Biochemist: The target is an antibiotic biosynthesis monooxygenase from Cupriavidus, or possibly one domain of it: MLAVVAQIKVKPGAEAEFEKVAAELVAASRQEKGCLEYTLWRTAETGLYAFTEKYRDADAVDAHRKSEHFRSIGKAMGAFMDGPPNVLRLSAI

The starting binder is a nanobody, numbered sequentially along its chain: QVQLVESGGGLVQAGGSLRLSCAASGSNVRLDSMGWYRQAPGKQRELVAVIIELGRIIYADSVEGRSTISSDNAKNTVYLQLSSLKPEDTAVYYCNAVRYIDEDELVTPDYWGQGTQVTVSS

Modelled complex:
């Protein structure tokens, strides 16, 4: 079982639009057979968000990253991001 | 390297219209989105509108129904048509462009114009 934690800083003034687009990604990702969890979180810092994601295996992670919804919605989210995301890739103990 | 040049700002009376332009020039770099932000004196910067390479358009709620974003790919130019202008629309309007480099290099360098002043008199 594999997980991802991605922290994303959003441009000031784009938070509401980012949340709408990111919710589309959450909904589509939850339909992937190998995706066990996909959740968007607000942090206490305005404009700082996190995704938490769980996958059955490496093939499921690869399927997610190659999906049309990840590529398409990712470009939309990228318009609102303030710098690169901070990504942790995790294996279960 | 990409350079963004805004134009079309100025002084207009309430109820009036302006068309802002942002021309992108520079190296042969693919841009995935172009759009507009604004900042009024003493306020936070806010999104106005963005057009994404796949043709998706997103408007901020504060300008819904009073702005239209469009592009001319032949001129590498994006336009923002502002209508029914109110004094609260007074701000510096900034062009923004984002280059998506692929998911393996999750670096998305932003480009910003110098801004164009829009002033709406009552």
């Amino acid at each position: 079982m594999l997980a991802v934690v991605a922290q994303i800083k959003v441009k000031p003034g784009a938070e509401a639009e980012f949340e709408k687009v990111a919710a589309e990604l959450v909904a589509a990702s939850r339909q992937e057979k190998g995706c066990l969890e996909y959740t968007l979180w607000r942090t206490a810092e305005t404009g700082l968000y996190a995704f938490t994601e769980k996958y059955r295996d490496a093939d499921a992670v690869d399927a997610h990253r190659k999906s049309e919804h990840f590529r398409s919605i990712g470009k939309a989210m990228g318009a609102f991001m303030d710098g690169p995301p901070n990504v942790l890739r995790l294996s279960a103990i | 390297q990409v350079q963004l040049v805004e134009s079309g700002g100025g002084l207009v009376q309430a109820g009036g219209s302006l068309r802002l332009s942002c021309a992108a020039s520079g190296s042969n770099v693919r841009l995935d989105s172009m759009g507009w932000y604004r900042q009024a004196p003493g306020k936070q910067r806010e999104l106005v509108a963005v057009i994404i390479e796949l043709g998706r358009i997103i408007y901020a709620d504060s300008v819904e129904g009073r702005s239209t974003i469009s592009s001319d790919n032949a001129k590498n130019t994006v336009y923002l048509q502002l209508s029914s202008l109110k004094p609260e629309d007074t701000a510096v309007y900034y062009c923004n462009a984002v280059r998506y480099i692929d998911e393996d290099e999750l670096v998305t360098p932003d480009y910003w114009g110098q801004g164009t002043q829009v002033t709406v008199s009552s």

How does it sit?

Structural biologist: All structures and binding outcomes here are computed, not measured. CDR2 covers a helical face, with binder V50 and I58 against target F80, and binder E53 and R56 pairing with target K75 and E24. CDR3 reaches target R65 and F70, while framework Y37 and W112 contact target loop residue K11.

Biochemist: Take L to V at position 106 and D to E at position 110, in CDR3. L106 grazes target P84, and D110 pairs with target K11. What happens to affinity?

Structural biologist: No discernible effect is predicted. V106 brushes target P84 and P85, while E110 keeps both the salt bridge and an acidic neighbour, target D82. Similar chemistry probably explains the tie, and the parent stays.

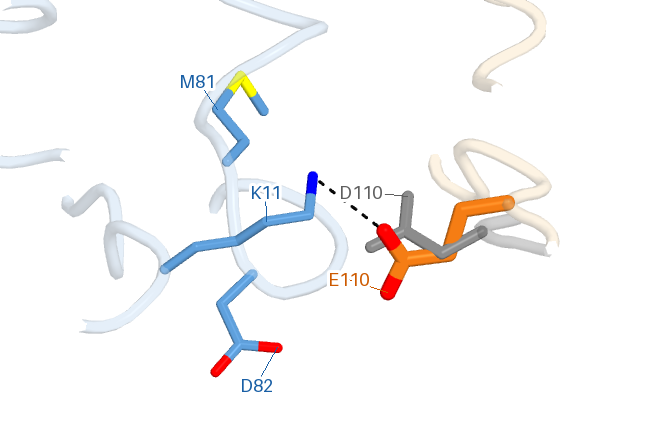
D to E at position 110 near target K11 and D82, with the old side chain gray, the new orange and target residues blue. Here and below, any dashes link polar atoms that lie close in one sampled model; the text follows the consensus of the predictions, so the two can differ.

Biochemist: Is S to E at position 33 a downgrade? That CDR1 serine just reaches target A79.

Structural biologist: Yes, a predicted downgrade, so we drop it. E33 hydrogen-bonds to the A79 backbone, and binder N96 and E103 gain polar contacts. Stripping water from a charge beside a nonpolar patch may cost more than these repay.

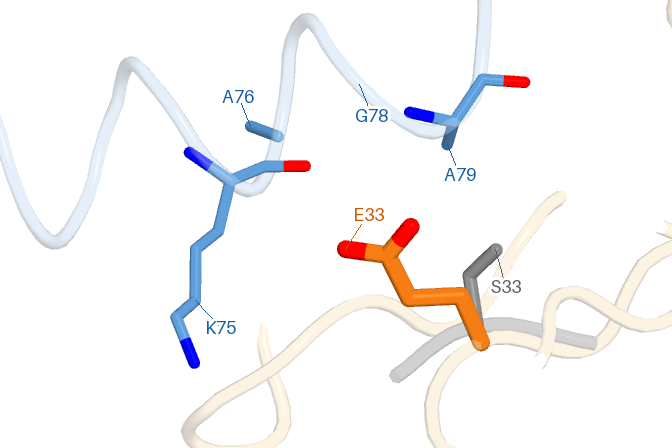
S to E at position 33, near target G78 and A79.

Biochemist: Consider V to R at position 50, I to Y at position 52 and L to T at position 106. V50 meets target F80, I52 meets K75 and A76, and L106 grazes P84. Do they raise, lower or preserve binding?

Structural biologist: They lower predicted binding sharply and are discarded. No reliable pose emerges. Charge and bulk may disrupt the hydrophobic contact around target F80, but no single change can be blamed.

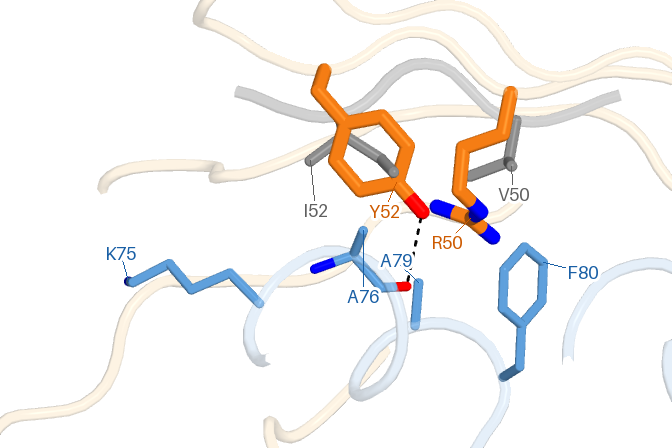
V to R at position 50 and I to Y at position 52, with target A76 and F80.

Biochemist: Evaluate Y to R at position 59, N to D at position 96 and V to G at position 98. Y59 skims target E17, N96 skims K11 and A79, and V98 skims K11, G78 and A79.

Structural biologist: Predicted affinity decreases, so the parent stands. R59 still only skims E17, D96 forms a salt bridge with K11, and G98 loses contact. Glycine may loosen CDR3 enough to outweigh the new pairing.

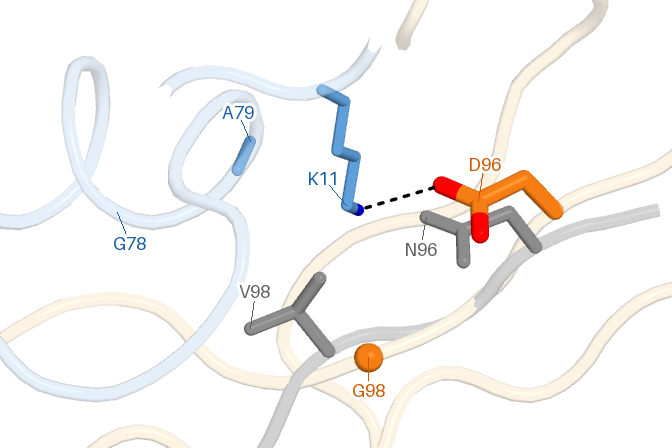
N to D at position 96 and V to G at position 98, near target K11 and A79.

Biochemist: Would E to P at position 103 be a downgrade? This CDR3 glutamate pairs with target R65 and touches F70.

Structural biologist: No, it is a predicted upgrade and becomes the parent. P103 rests against target F70, R71 and G74, while binder D102 pairs with R71 and D104 reaches F70. Proline probably stiffens the loop and fits closely against the helix.

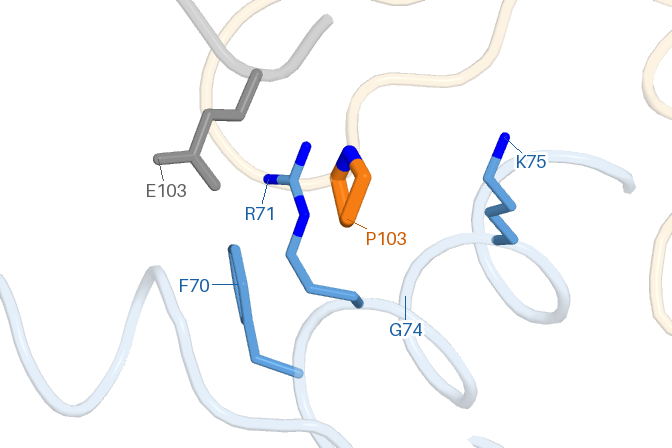
E to P at position 103 near target F70, R71 and G74, with the old binder overlaid on the new pose.

Biochemist: Consider I to L at position 58, P to R at position 103 and D to H at position 104. I58 touches target E17 and F80, P103 lies along the F70 helix, and D104 pairs with R65. Which way does binding move?

Structural biologist: Down, in the prediction, so none is kept. L58 contacts target V21 and F80, R103 only grazes R65, and H104 touches it without a salt bridge. Losing proline and acid while adding positive charge probably suits this basic patch poorly.

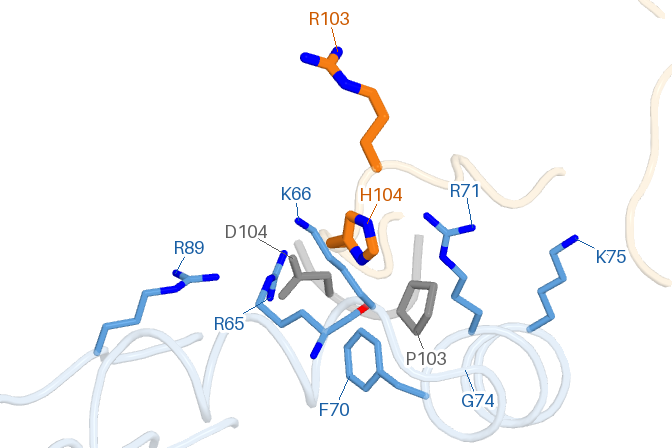
P to R at position 103 and D to H at position 104, near target R65, F70 and R71.

Biochemist: What does D to E at position 104 do alone? The aspartate contacts target R65 and F70.

Structural biologist: It has no discernible effect on predicted affinity, and the parent remains. E104 pairs with target R71 instead, while binder D102 loses that partner. The salt bridges seem mostly to be reshuffled.

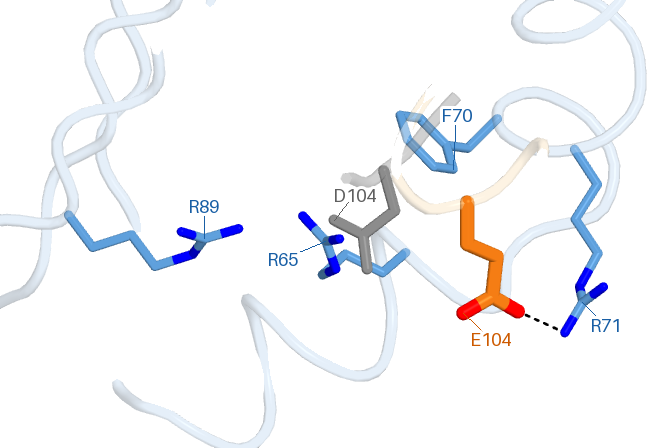
D to E at position 104, with target R65 and R71.

Biochemist: Is the mutant with I to K at position 57 and D to S at position 110 a downgrade? I57 has no lasting target contact, and D110 pairs with target K11.

Structural biologist: No, a predicted upgrade, and both carry forward. K57 stays clear of the target, S110 hydrogen-bonds to K11, and binder V107 gains target G78. A neutral partner may suit a lysine with acidic D82 nearby, though either change could be responsible.

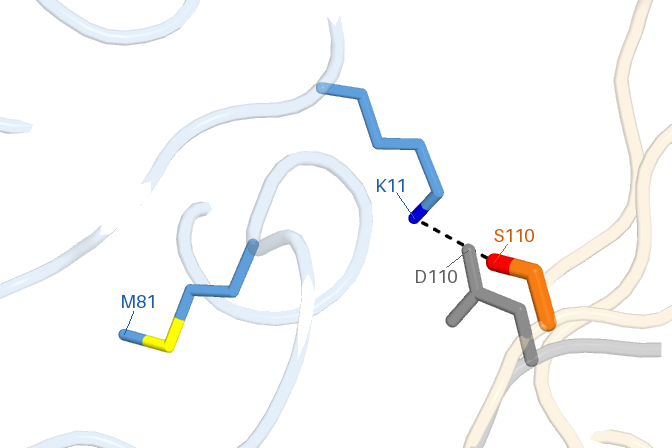
D to S at position 110, near target K11 and M81.

Biochemist: Consider I to L at position 52, P to E at position 103 and S to D at position 110. I52 touches target K75 and A76, P103 touches F70 and G74, and S110 bonds to K11. Is binding raised, lowered or preserved?

Structural biologist: Lowered, as modelled, so we keep the parent. E103 and D110 form salt bridges with target R71 and K11, but L52 keeps only A76, and binder R56 and I101 lose contacts. The ion pairs apparently cannot replace close packing.

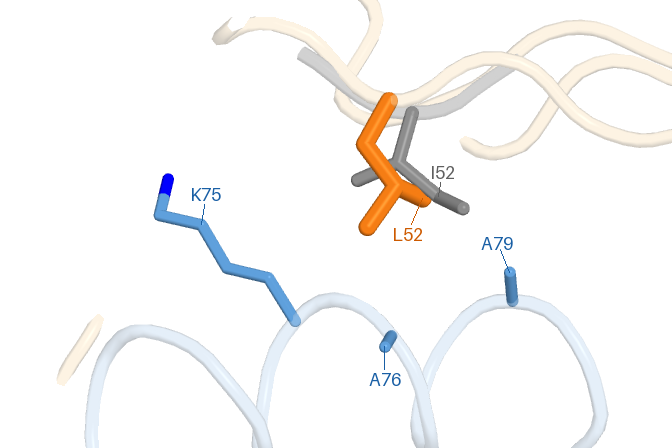
I to L at position 52, near target K75 and A76.

Biochemist: Evaluate Y to M at position 59 and V to L at position 107. Y59 brushes target E17, and V107 sits against G78 and M81.

Structural biologist: Predicted affinity decreases steeply, and both are dropped. M59 still brushes E17, L107 loses contact, and contacts shift along the target's K75 helix. Leucine may reshape CDR3, or the tyrosine may support the nanobody's fold; the contacts don't settle it.

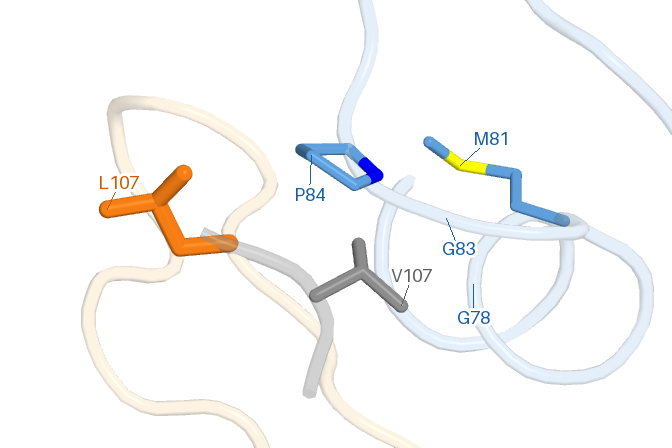
V to L at position 107, with target G78 and M81.

Biochemist: Is I to L at position 52 a downgrade by itself? The isoleucine touches target K75 and A76.

Structural biologist: Yes, a predicted downgrade, and it is set aside. L52 holds only A76, and binder D32, R56 and V107 also lose contacts. In this parent, moving the side chain's branch seems to unsettle the fit along the helix.

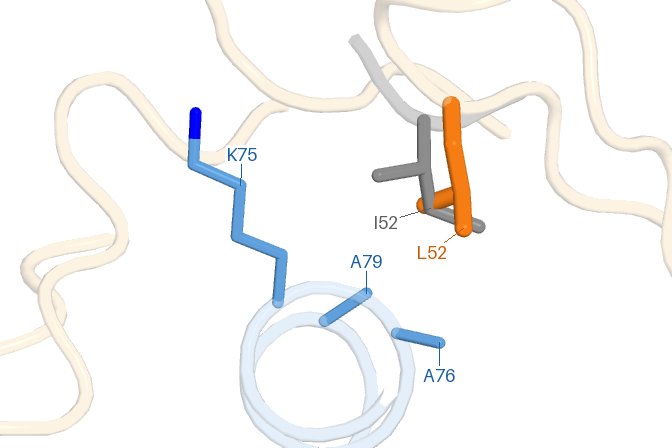
I to L at position 52 alone, beside target K75, A76 and A79.

Biochemist: Consider I to M at position 58 and V to I at position 107. I58 meets target E17 and F80, and V107 meets G78 and M81. How does binding respond?

Structural biologist: Predicted binding is preserved, leaving the parent in place. M58 extends to target K20 and V21, but I107 loses contact and binder D32 and E53 lose their salt bridges to K75. Gains and losses plausibly cancel.

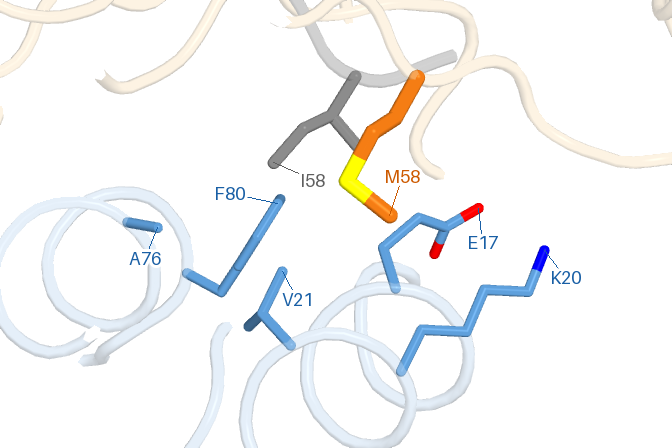
I to M at position 58, among target E17, K20, V21 and F80.

Biochemist: Evaluate I to M at position 58, Y to M at position 100 and D to E at position 104. I58 touches target E17 and F80, Y100 now has no stable contact, and D104 pairs with R65 and R89.

Structural biologist: Predicted affinity increases, giving a new parent. M58 again adds target K20 and V21, and M100 lies against K75. E104 makes only glancing contacts, but binder E105 takes over R65 and R89, and V98 settles on target A79. Flexible methionines may follow the helices better, though the credit belongs to the set.

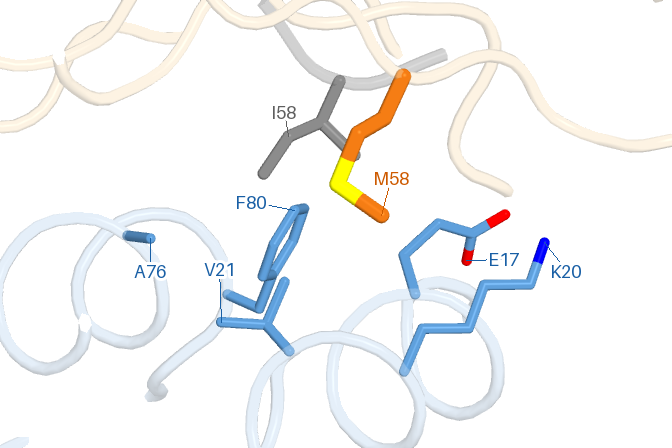
I to M at position 58, with target K20, V21 and F80.

Biochemist: In CDR2, take I to L at position 52, E to P at position 53 and G to D at position 55. I52 now touches just target A76, E53 touches K75 and A76, and G55 has no regular contact. A downgrade?

Structural biologist: No, a predicted upgrade, and all carry forward. L52 spans target A76 and F80, P53 rests on K75, and D55 stays off the target. Leucine's effect seems to depend on context: here there is no K75 contact for it to lose, and proline may reshape the loop.

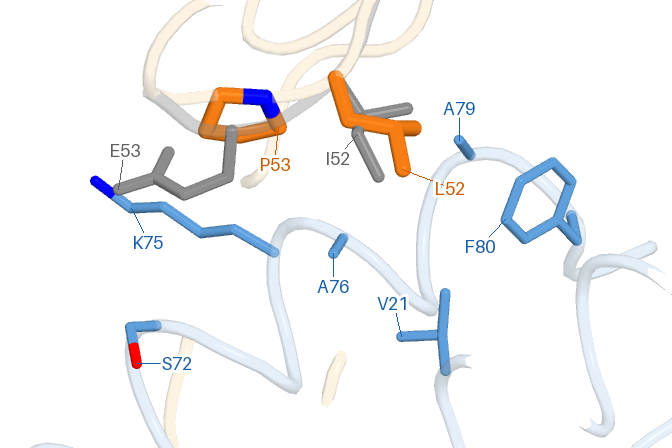
I to L at position 52 and E to P at position 53, near target K75, A76 and F80.

Biochemist: Consider R to Q at position 30, in CDR1, where the arginine makes no steady contact. Does binding change?

Structural biologist: It is predicted to be preserved, so R30 stays. Q30 makes no steady contact either, suggesting that any repulsion between the arginine and target K75 matters little.

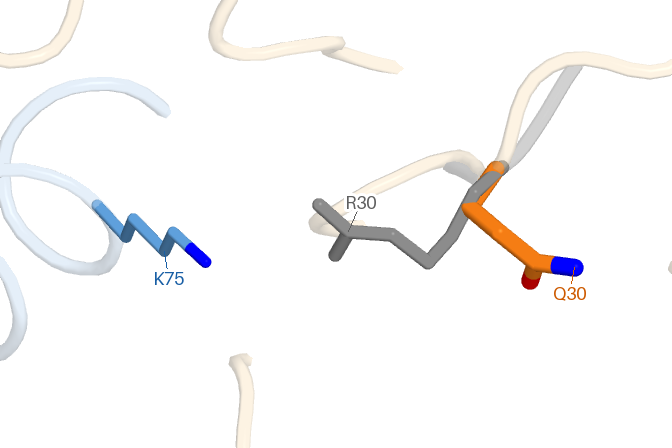
R to Q at position 30, with target K75.

Biochemist: Evaluate V to I at position 107 and P to R at position 109. Neither currently holds a target contact.

Structural biologist: Predicted affinity increases, and both are kept. I107 brushes target P84 and P85, R109 stays clear, and binder D32 loses its salt bridge to target K75. These contacts don't explain the gain.

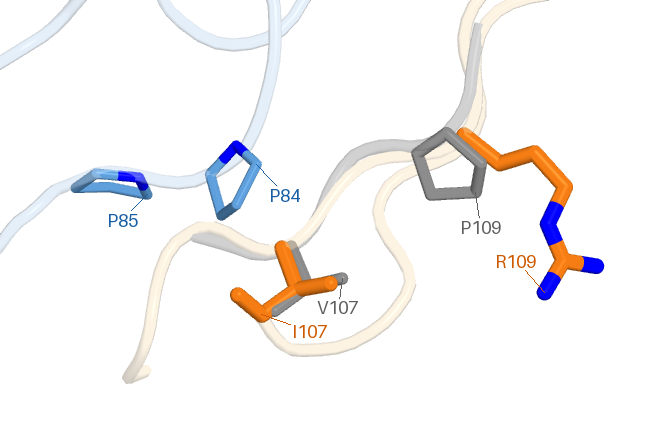
V to I at position 107 and P to R at position 109, with target P84 and P85.

Biochemist: Which design comes out best overall?

Structural biologist: That last mutant, predicted to bind far better than the start, with a confidently modelled interface: QVQLVESGGGLVQAGGSLRLSCAASGSNVRLDSMGWYRQAPGKQRELVAVILPLDRKMYADSVEGRSTISSDNAKNTVYLQLSSLKPEDTAVYYCNAVRMIDPEELITRSYWGQGTQVTVSS

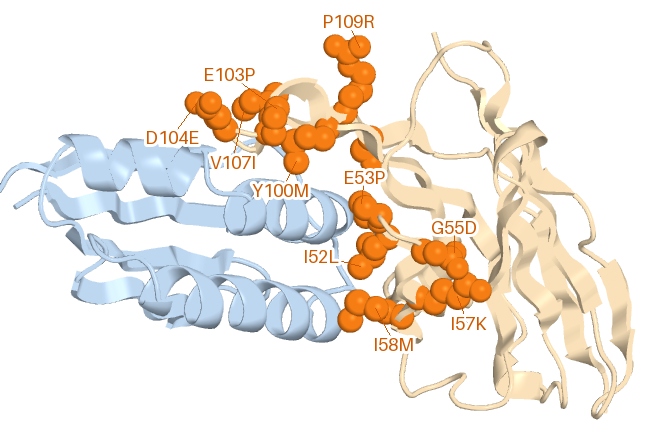
The final complex, with the target pale blue, the binder pale orange and side chains that differ from the start as orange spheres.

Biochemist: So what does this target want from a binder?

Structural biologist: The predictions favor nonpolar side chains across its helical face: binder V50, L52 and M58 around target F80, P53 and M100 against K75, V98 on A79, and L106 among F70, G74, M81 and P85. Acids suit the basic patch, where binder E105 pairs with target R65 and R89, while binder R56 pairs with target E24. The framework holds the target's loop, with aromatic Y37 and W112 against K11 and L47 bonding backbone to backbone with G13.

They also favor proline at binder position 103 and, less certainly, serine at 110. They disfavor glutamate at 33 and leucine at 52 without its accompanying changes. Charge or bulk at 50 and 52, glycine at 98, leucine at 107 and replacing Y59 are suspect, though seen only in combinations. Above all, they discourage trading close packing for an extra salt bridge.